# Side-chain swaps in an antibody against a Thalassotalea toxin

The target is a toxin from Thalassotalea, or possibly one domain of it: MANYILSNKADSDLAEIYEYGVLNFGKEQASNYLIGLHDKFELIIQNKFIGLSADEISLGLKRALHNSHVIFYQEQDANILIVRVLRSEMDFERHLY

The starting antibody Fv, numbered sequentially along each chain: VH: EVKLEESGGGLVQPGGSMKLSCAASGFSFASGPVDWVRQSPEKGLEWVAEISLNKFNYAIHYAESVKGRFTVSRDDSKSSVYLQMNSLRAEDTGIYYCSGFFFLYWGQGTLVTVSA VL: QVVLTQSPGIMSASPGEKVTITCSASSSVSYIYWFQQKPGTSPKLWIYSTSNLASGVPARFRGSGSGTSYSLTISRMEAEDAATYYCQQDDDNTYTFGGGTKLEIK

Co-folded model of the target and the binder:
Amino acid sequence: MANYILSNKADSDLAEIYEYGVLNFGKEQASNYLIGLHDKFELIIQNKFIGLSADEISLGLKRALHNSHVIFYQEQDANILIVRVLRSEMDFERHLY
Amino acid sequence: EVKLEESGGGLVQPGGSMKLSCAASGFSFASGPVDWVRQSPEKGLEWVAEISLNKFNYAIHYAESVKGRFTVSRDDSKSSVYLQMNSLRAEDTGIYYCSGFFFLYWGQGTLVTVSA
Amino acid sequence: QVVLTQSPGIMSASPGEKVTITCSASSSVSYIYWFQQKPGTSPKLWIYSTSNLASGVPARFRGSGSGTSYSLTISRMEAEDAATYYCQQDDDNTYTFGGGTKLEIK
């Protein structure tokens, strides 16, 4: 069974998402959002058809939507690498490079 | 894969001290708070303490039953969280778990027995 | 602080039976979380935010409720569902757990 791995930048992205959620919606809503994001990573592992190609940004990159965020990831033989988790209104090319 | 491992439990007399450790691998404590939860036959599961992220200046919250006696801390360079327990009482006896990423990850627990 | 009272404390169910476990809060809470624990193992997050199944939880489980009254329901009991279930809340920078419900298979 494949697992997911967070890149260093994705790890920081999750911490920023939690901080933003706590400040704007409260700790409970922020926690629930992060748990839901984890569940989405697990769903991506289980179903290779969920993500869409993001080859226009980088070859082999895929994306999946989770509420107001986009999950950018790469499929690997044993794992899924979560590259970034960015707000959907961001300029992805600027933040991915 | 994510793994949390508690250590440092054992037998201690009332009034004594003990320090528990929780080491993580495959998981960054930087992405979420870390909690200590204990379990005994009499009380079931009981939350003990939480230490928050660097972004929240490592804010700490304690259960009222342990406030002033227990201190939680973390060392990011070792991917570890600690629970310093002082002035131990018989009612502190139990299995102590560390839990990470919003209670999604749990260690196997370490037993603390406080008995004369 | 908020006290969570679970009912029943112990129950048995045959395979295929519908099971309902309740969690009552001493004052209104925003969300209830459920944990499953089998003997000799650590608790597992089972249901979060009152009604969301954690990853890997079978679809026969359902969480519901609001205010002070919450429940965990299993539509059709299976042998693997035998465990102790705890409810939890986190409304005030502290967490409290219910006393647990031990669910046994007949």

Every structure and outcome here is a prediction, with no affinity measurement behind it.

## Light S55R + N93D

Light S55, in CDR-L2, touches target E42 and hydrogen-bonds through its backbone to target D39, while light N93 grazes target K27. What happens when they become arginine and aspartate?

The variant underperforms badly in silico, so the starting design remains the baseline. Light R55 trades the D39 bond for one to target Q46, and light D93 has no steady partner. Either swap could be responsible.

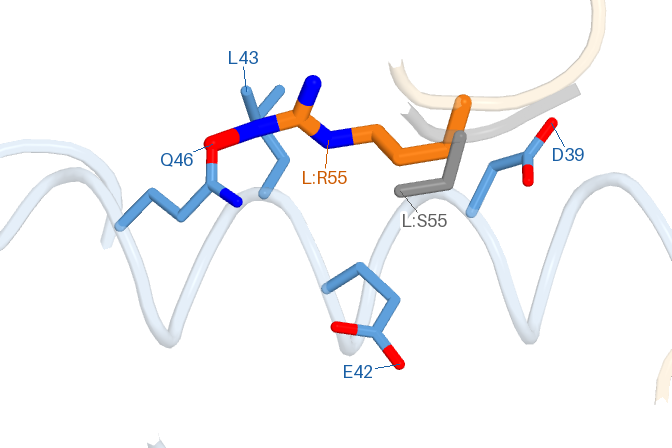
Light S55R near target D39, E42 and Q46, with the old side chain gray, the new orange and target residues blue. The close-ups each come from a single predicted structure, whose polar contacts are dashed; only those that persist from model to model count as bonds in the text.

## Heavy A30H + F56Q

Heavy F56, in CDR-H2, lies against target Y18, E19 and V22, and heavy A30 brushes target A15. How do glutamine at 56 and histidine at 30 compare?

They are predicted to bind worse. Heavy H30 stays peripheral, while Q56 hydrogen-bonds to target E19 but loses the ring's packing. One polar bond probably cannot replace that nonpolar contact.

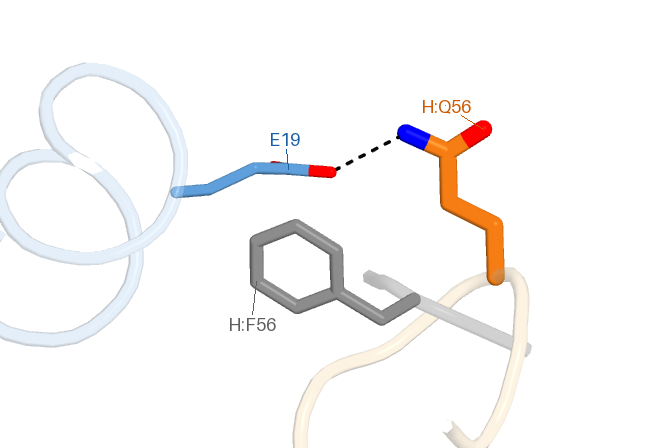
Heavy F56Q beside target E19, with the old binder laid onto the new pose.

## Heavy L104D + light S49Y

Heavy L104, in CDR-H3, rests on target I35 and H38, and light S49 hydrogen-bonds to target N32. What do an acid and a tyrosine do in their places?

Predicted binding is far worse. The complex cannot be modelled reliably, so new contacts are unknown. A charge beside target I35 or crowding around N32 could be the cause.

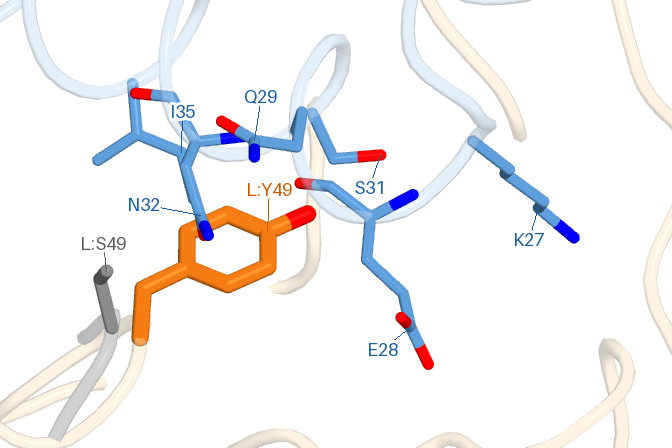
Light S49Y laid onto the earlier pose, near target E28, N32 and I35.

## Light S30L + Y33D

In CDR-L1, light S30 skims target E28, and light Y33 lies against and hydrogen-bonds to target N32. What follows from leucine and aspartate here?

This step underperforms in silico. Light L30 remains marginal and D33 makes no lasting contact. Losing the ring may matter, as may adding an acid near target E28.

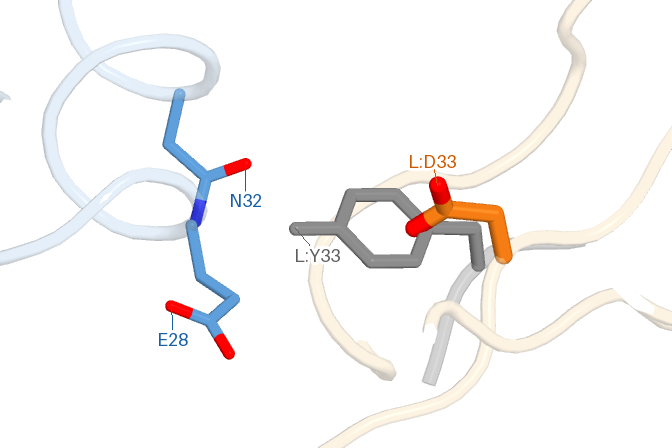
Light Y33D with target E28 and N32.

## Heavy F102A + light D91R

Heavy F102, in CDR-H3, sits among target Y18, S31, L34 and I35, whereas light D91 has no regular target partner. What if they become alanine and arginine?

The pair is predicted to bind much worse. Heavy A102 still meets target S31 and I35 but not Y18 or L34, and light R91 only grazes target E28. The missing ring probably leaves a hydrophobic hollow unfilled.

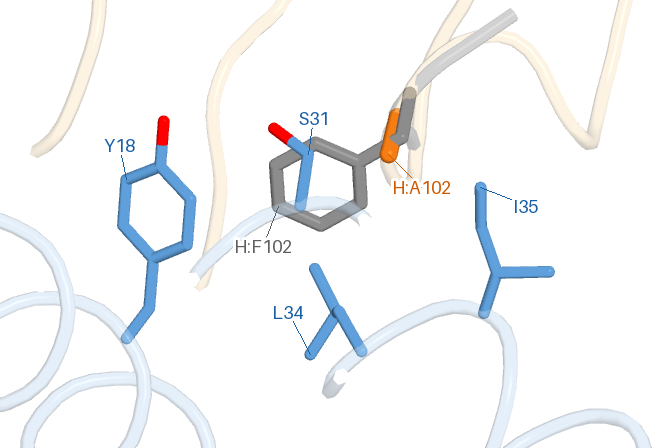
Heavy F102A among target Y18, S31, L34 and I35.

## Heavy F102I + light S55R

How does isoleucine fare among heavy F102's four partners, when arginine also replaces light S55 beside target D39 and E42?

It underperforms by a wide margin in silico, with no trustworthy pose to inspect. A branched chain may fit poorly where a flat ring sits, but light S55R also features in the first step's loss, so the blame is uncertain.

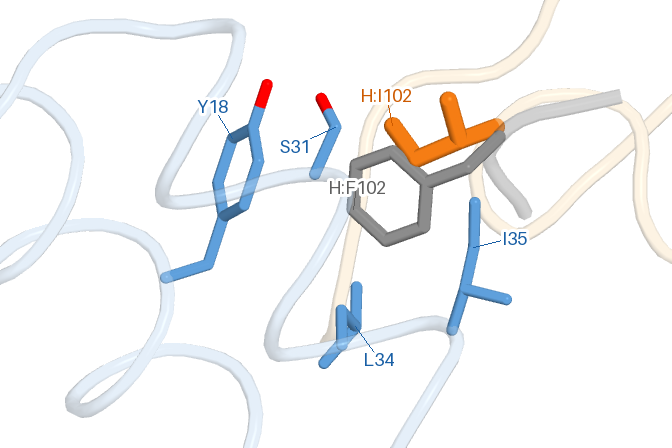
Heavy F102I with target Y18, S31, L34 and I35.

## Heavy A30S + light Y31R

Heavy A30 hardly reaches target A15, and light Y31 leans on target E28. What comes of serine at the first and arginine at the second?

Binding is predicted to be worse. Heavy S30 stays at the fringe. Light R31 still touches E28, but light Y33 and S49 stop packing against target N32. Disturbed neighbours may outweigh any charge attraction.

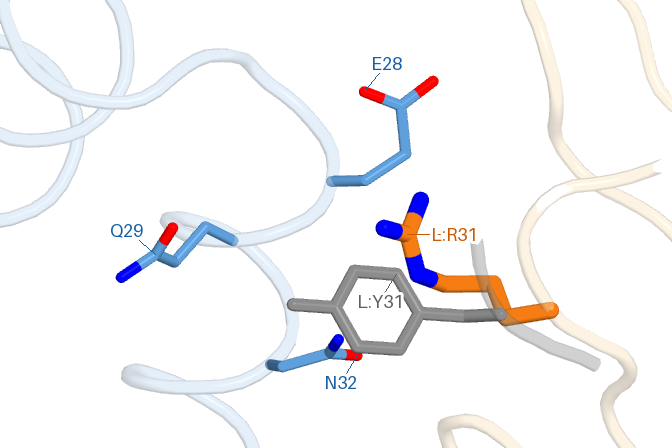
Light Y31R near target E28, Q29 and N32.

## Light S30N + D90N

Light D90, in CDR-L3, presses against target E28, another acid, which light S30 just brushes. What does asparagine at both positions do?

This variant outperforms the start in silico and becomes the baseline. Light N30 hydrogen-bonds to E28, and light N90 keeps the packing without the charge. Both the bond and the relief of repulsion plausibly help, though the step cannot separate them.

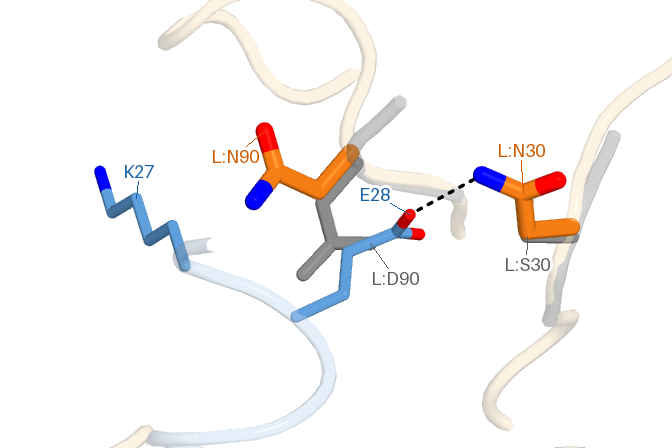
Light D90N and S30N beside target K27 and E28.

## Heavy F102S + Y105E

In this baseline, heavy F102 keeps its four partners, and heavy Y105 hydrogen-bonds to target Y4 and H38. How do serine and glutamate compare with these rings?

They underperform in silico. Heavy S102 hydrogen-bonds to target S31 but gives up Y18 and L34, and heavy E105 merely skims target M1. Heavy F101 and L104 also lose hydrophobic contacts, which new backbone bonds to target Y4 and L6 apparently cannot offset.

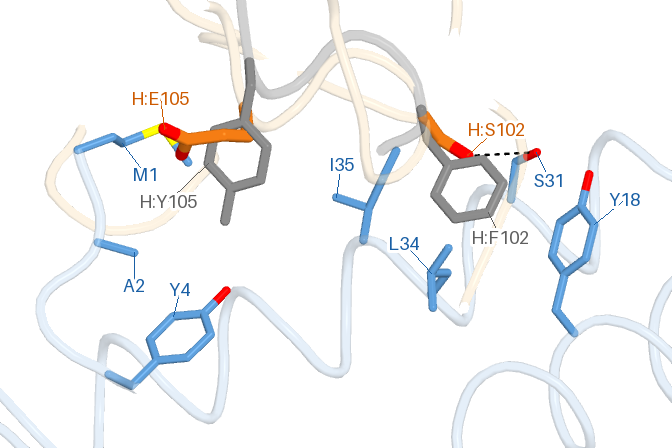
Heavy F102S and Y105E with target M1, Y4, Y18, S31, L34 and I35.

## Heavy F56L + F101L

Heavy F56 covers target Y18, E19 and V22, and heavy F101 meets target L14, L34 and H38. What happens when both become leucine?

Predicted binding is about the same, and the baseline stands. Heavy L56 keeps all three partners, while L101 keeps only target H38. Set beside the glutamine result, this suggests heavy position 56 needs nonpolar bulk more than aromaticity.

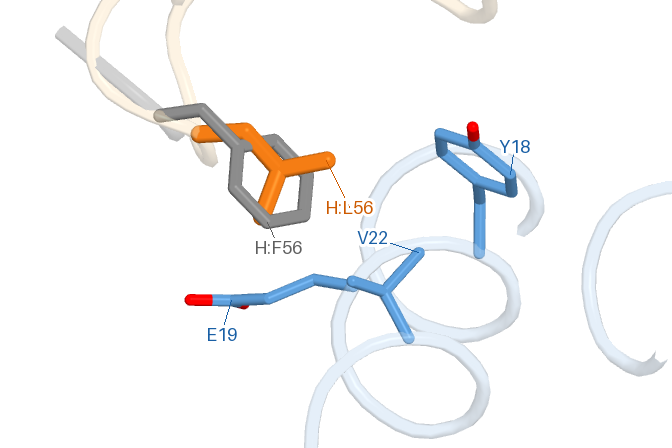
Heavy F56L against target Y18, E19 and V22.

## Light Y48T + S49T

Light Y48, a framework residue, touches target I35 and hydrogen-bonds to D39, while light S49 bonds to target N32. What do two threonines change?

In silico the result is a draw, and neither is kept. Both bonds vanish, but packing on target I35 and N32 survives. Light Y33 gains a bond to target E28, which may compensate.

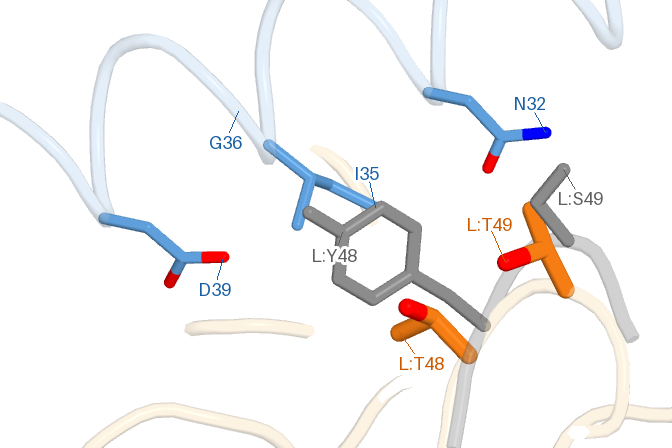
Light Y48T and S49T near target N32, I35 and D39.

## Heavy A30S + L53I

Heavy L53, in CDR-H2, rests on target Y18, and heavy A30 lies at the edge of target A15. What about isoleucine at 53 with serine at 30?

The pair is predicted to bind better, and both swaps join the baseline. Each keeps its partner, while heavy S31 gains packing on target A15 and heavy F56 on target L23. Heavy L104 and Y105 lose some contacts. The loops may sit more snugly, but the contacts give no clear explanation.

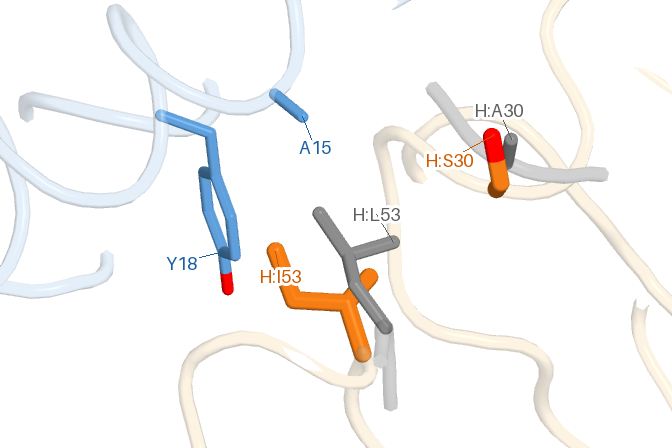
Heavy L53I and A30S with target A15 and Y18.

## Heavy S30I + light L53D

Heavy S30 and light L53 make only glancing contact with target A15 and D39, respectively. Do isoleucine and aspartate there make a difference?

The variant runs level in silico and is not carried forward. Heavy I30 reaches target D11, but heavy S31 loses target A15, perhaps an even trade. Light D53 probably stays too peripheral for target D39 to repel it much.

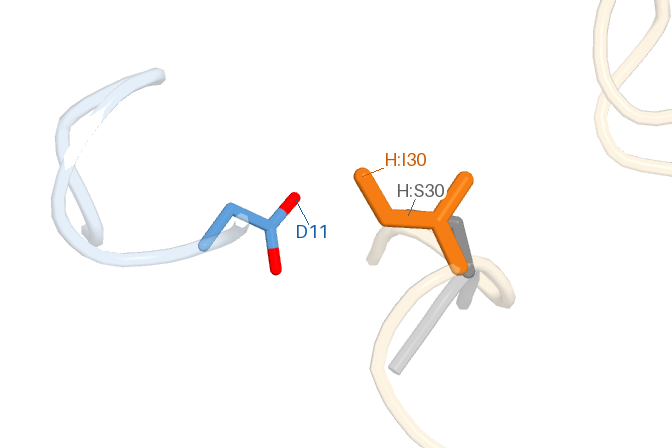
Heavy S30I beside target D11.

## Light Y31F + Y33R

Light Y31 now lies against target E28 and Q29, and light Y33 bonds to target N32. How do phenylalanine and arginine serve instead?

Predicted binding hardly moves, leaving the baseline in place. Light F31 retains E28, while R33 only brushes target S31, N32 and I35. The tyrosine's bond thus seems dispensable, hinting that the earlier aspartate's drawback, if any, is its charge or shortness.

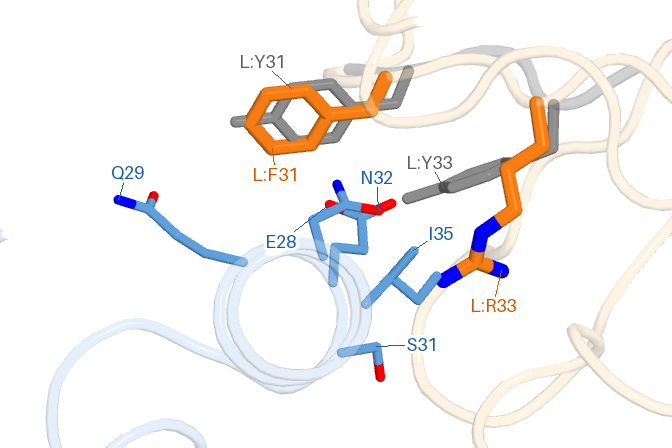
Light Y31F and Y33R near target E28, Q29, S31, N32 and I35.

## Heavy S31N + F102A

Heavy S31, in CDR-H1, touches target L14 and A15, and heavy F102 spans target Y18, S31, L34 and I35. What results from asparagine and alanine here?

The variant underperforms heavily in silico. Heavy N31 gains a hydrogen bond to target D11, but A102 again misses target Y18 and L34, the likelier source of the loss.

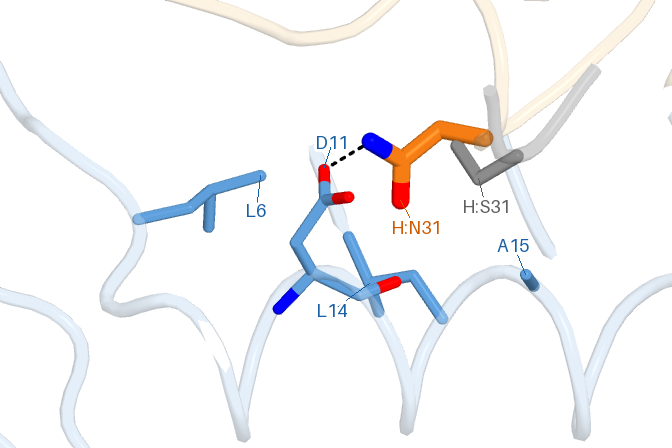
Heavy S31N with target L6, D11, L14 and A15.

## The final design and its interface

The best design in silico carries heavy A30S + L53I and light S30N + D90N: VH: EVKLEESGGGLVQPGGSMKLSCAASGFSFSSGPVDWVRQSPEKGLEWVAEISINKFNYAIHYAESVKGRFTVSRDDSKSSVYLQMNSLRAEDTGIYYCSGFFFLYWGQGTLVTVSA VL: QVVLTQSPGIMSASPGEKVTITCSASSSVNYIYWFQQKPGTSPKLWIYSTSNLASGVPARFRGSGSGTSYSLTISRMEAEDAATYYCQQNDDNTYTFGGGTKLEIK

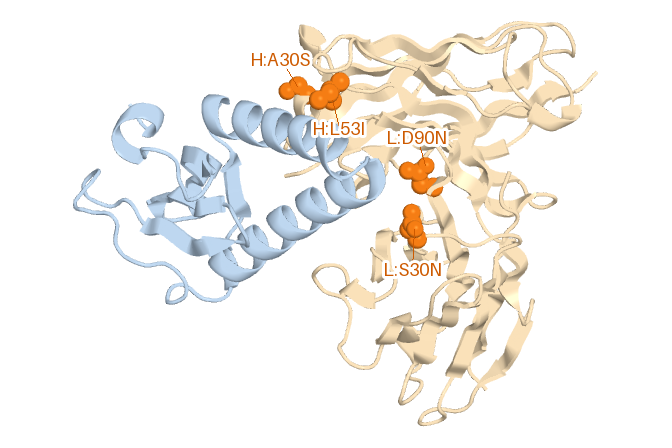
The final complex, with the target pale blue, the binder pale orange and side chains that differ from the start as orange spheres.

What, then, does this target want? The predictions favor hydrophobic cover over target Y18, L34 and I35, centred on heavy F102. Every variant lacking that ring underperforms, although each carries a second swap. Nearby they favor nonpolar side chains: isoleucine at heavy 53, and phenylalanine or leucine at heavy 56 and 101.

Around this core, the models favor neutral hydrogen-bonding residues at light 30 and 90, facing target E28, and a ring at light 31. The final model also retains salt bridges from heavy E50 to target K27 and from heavy K55 to target E19.

With the caution that paired swaps demand, the predictions argue against acids at light 33, light 90 or heavy 104, tyrosine at light 49, arginine at light 31 or 55, and trading hydrophobic packing for a lone hydrogen bond.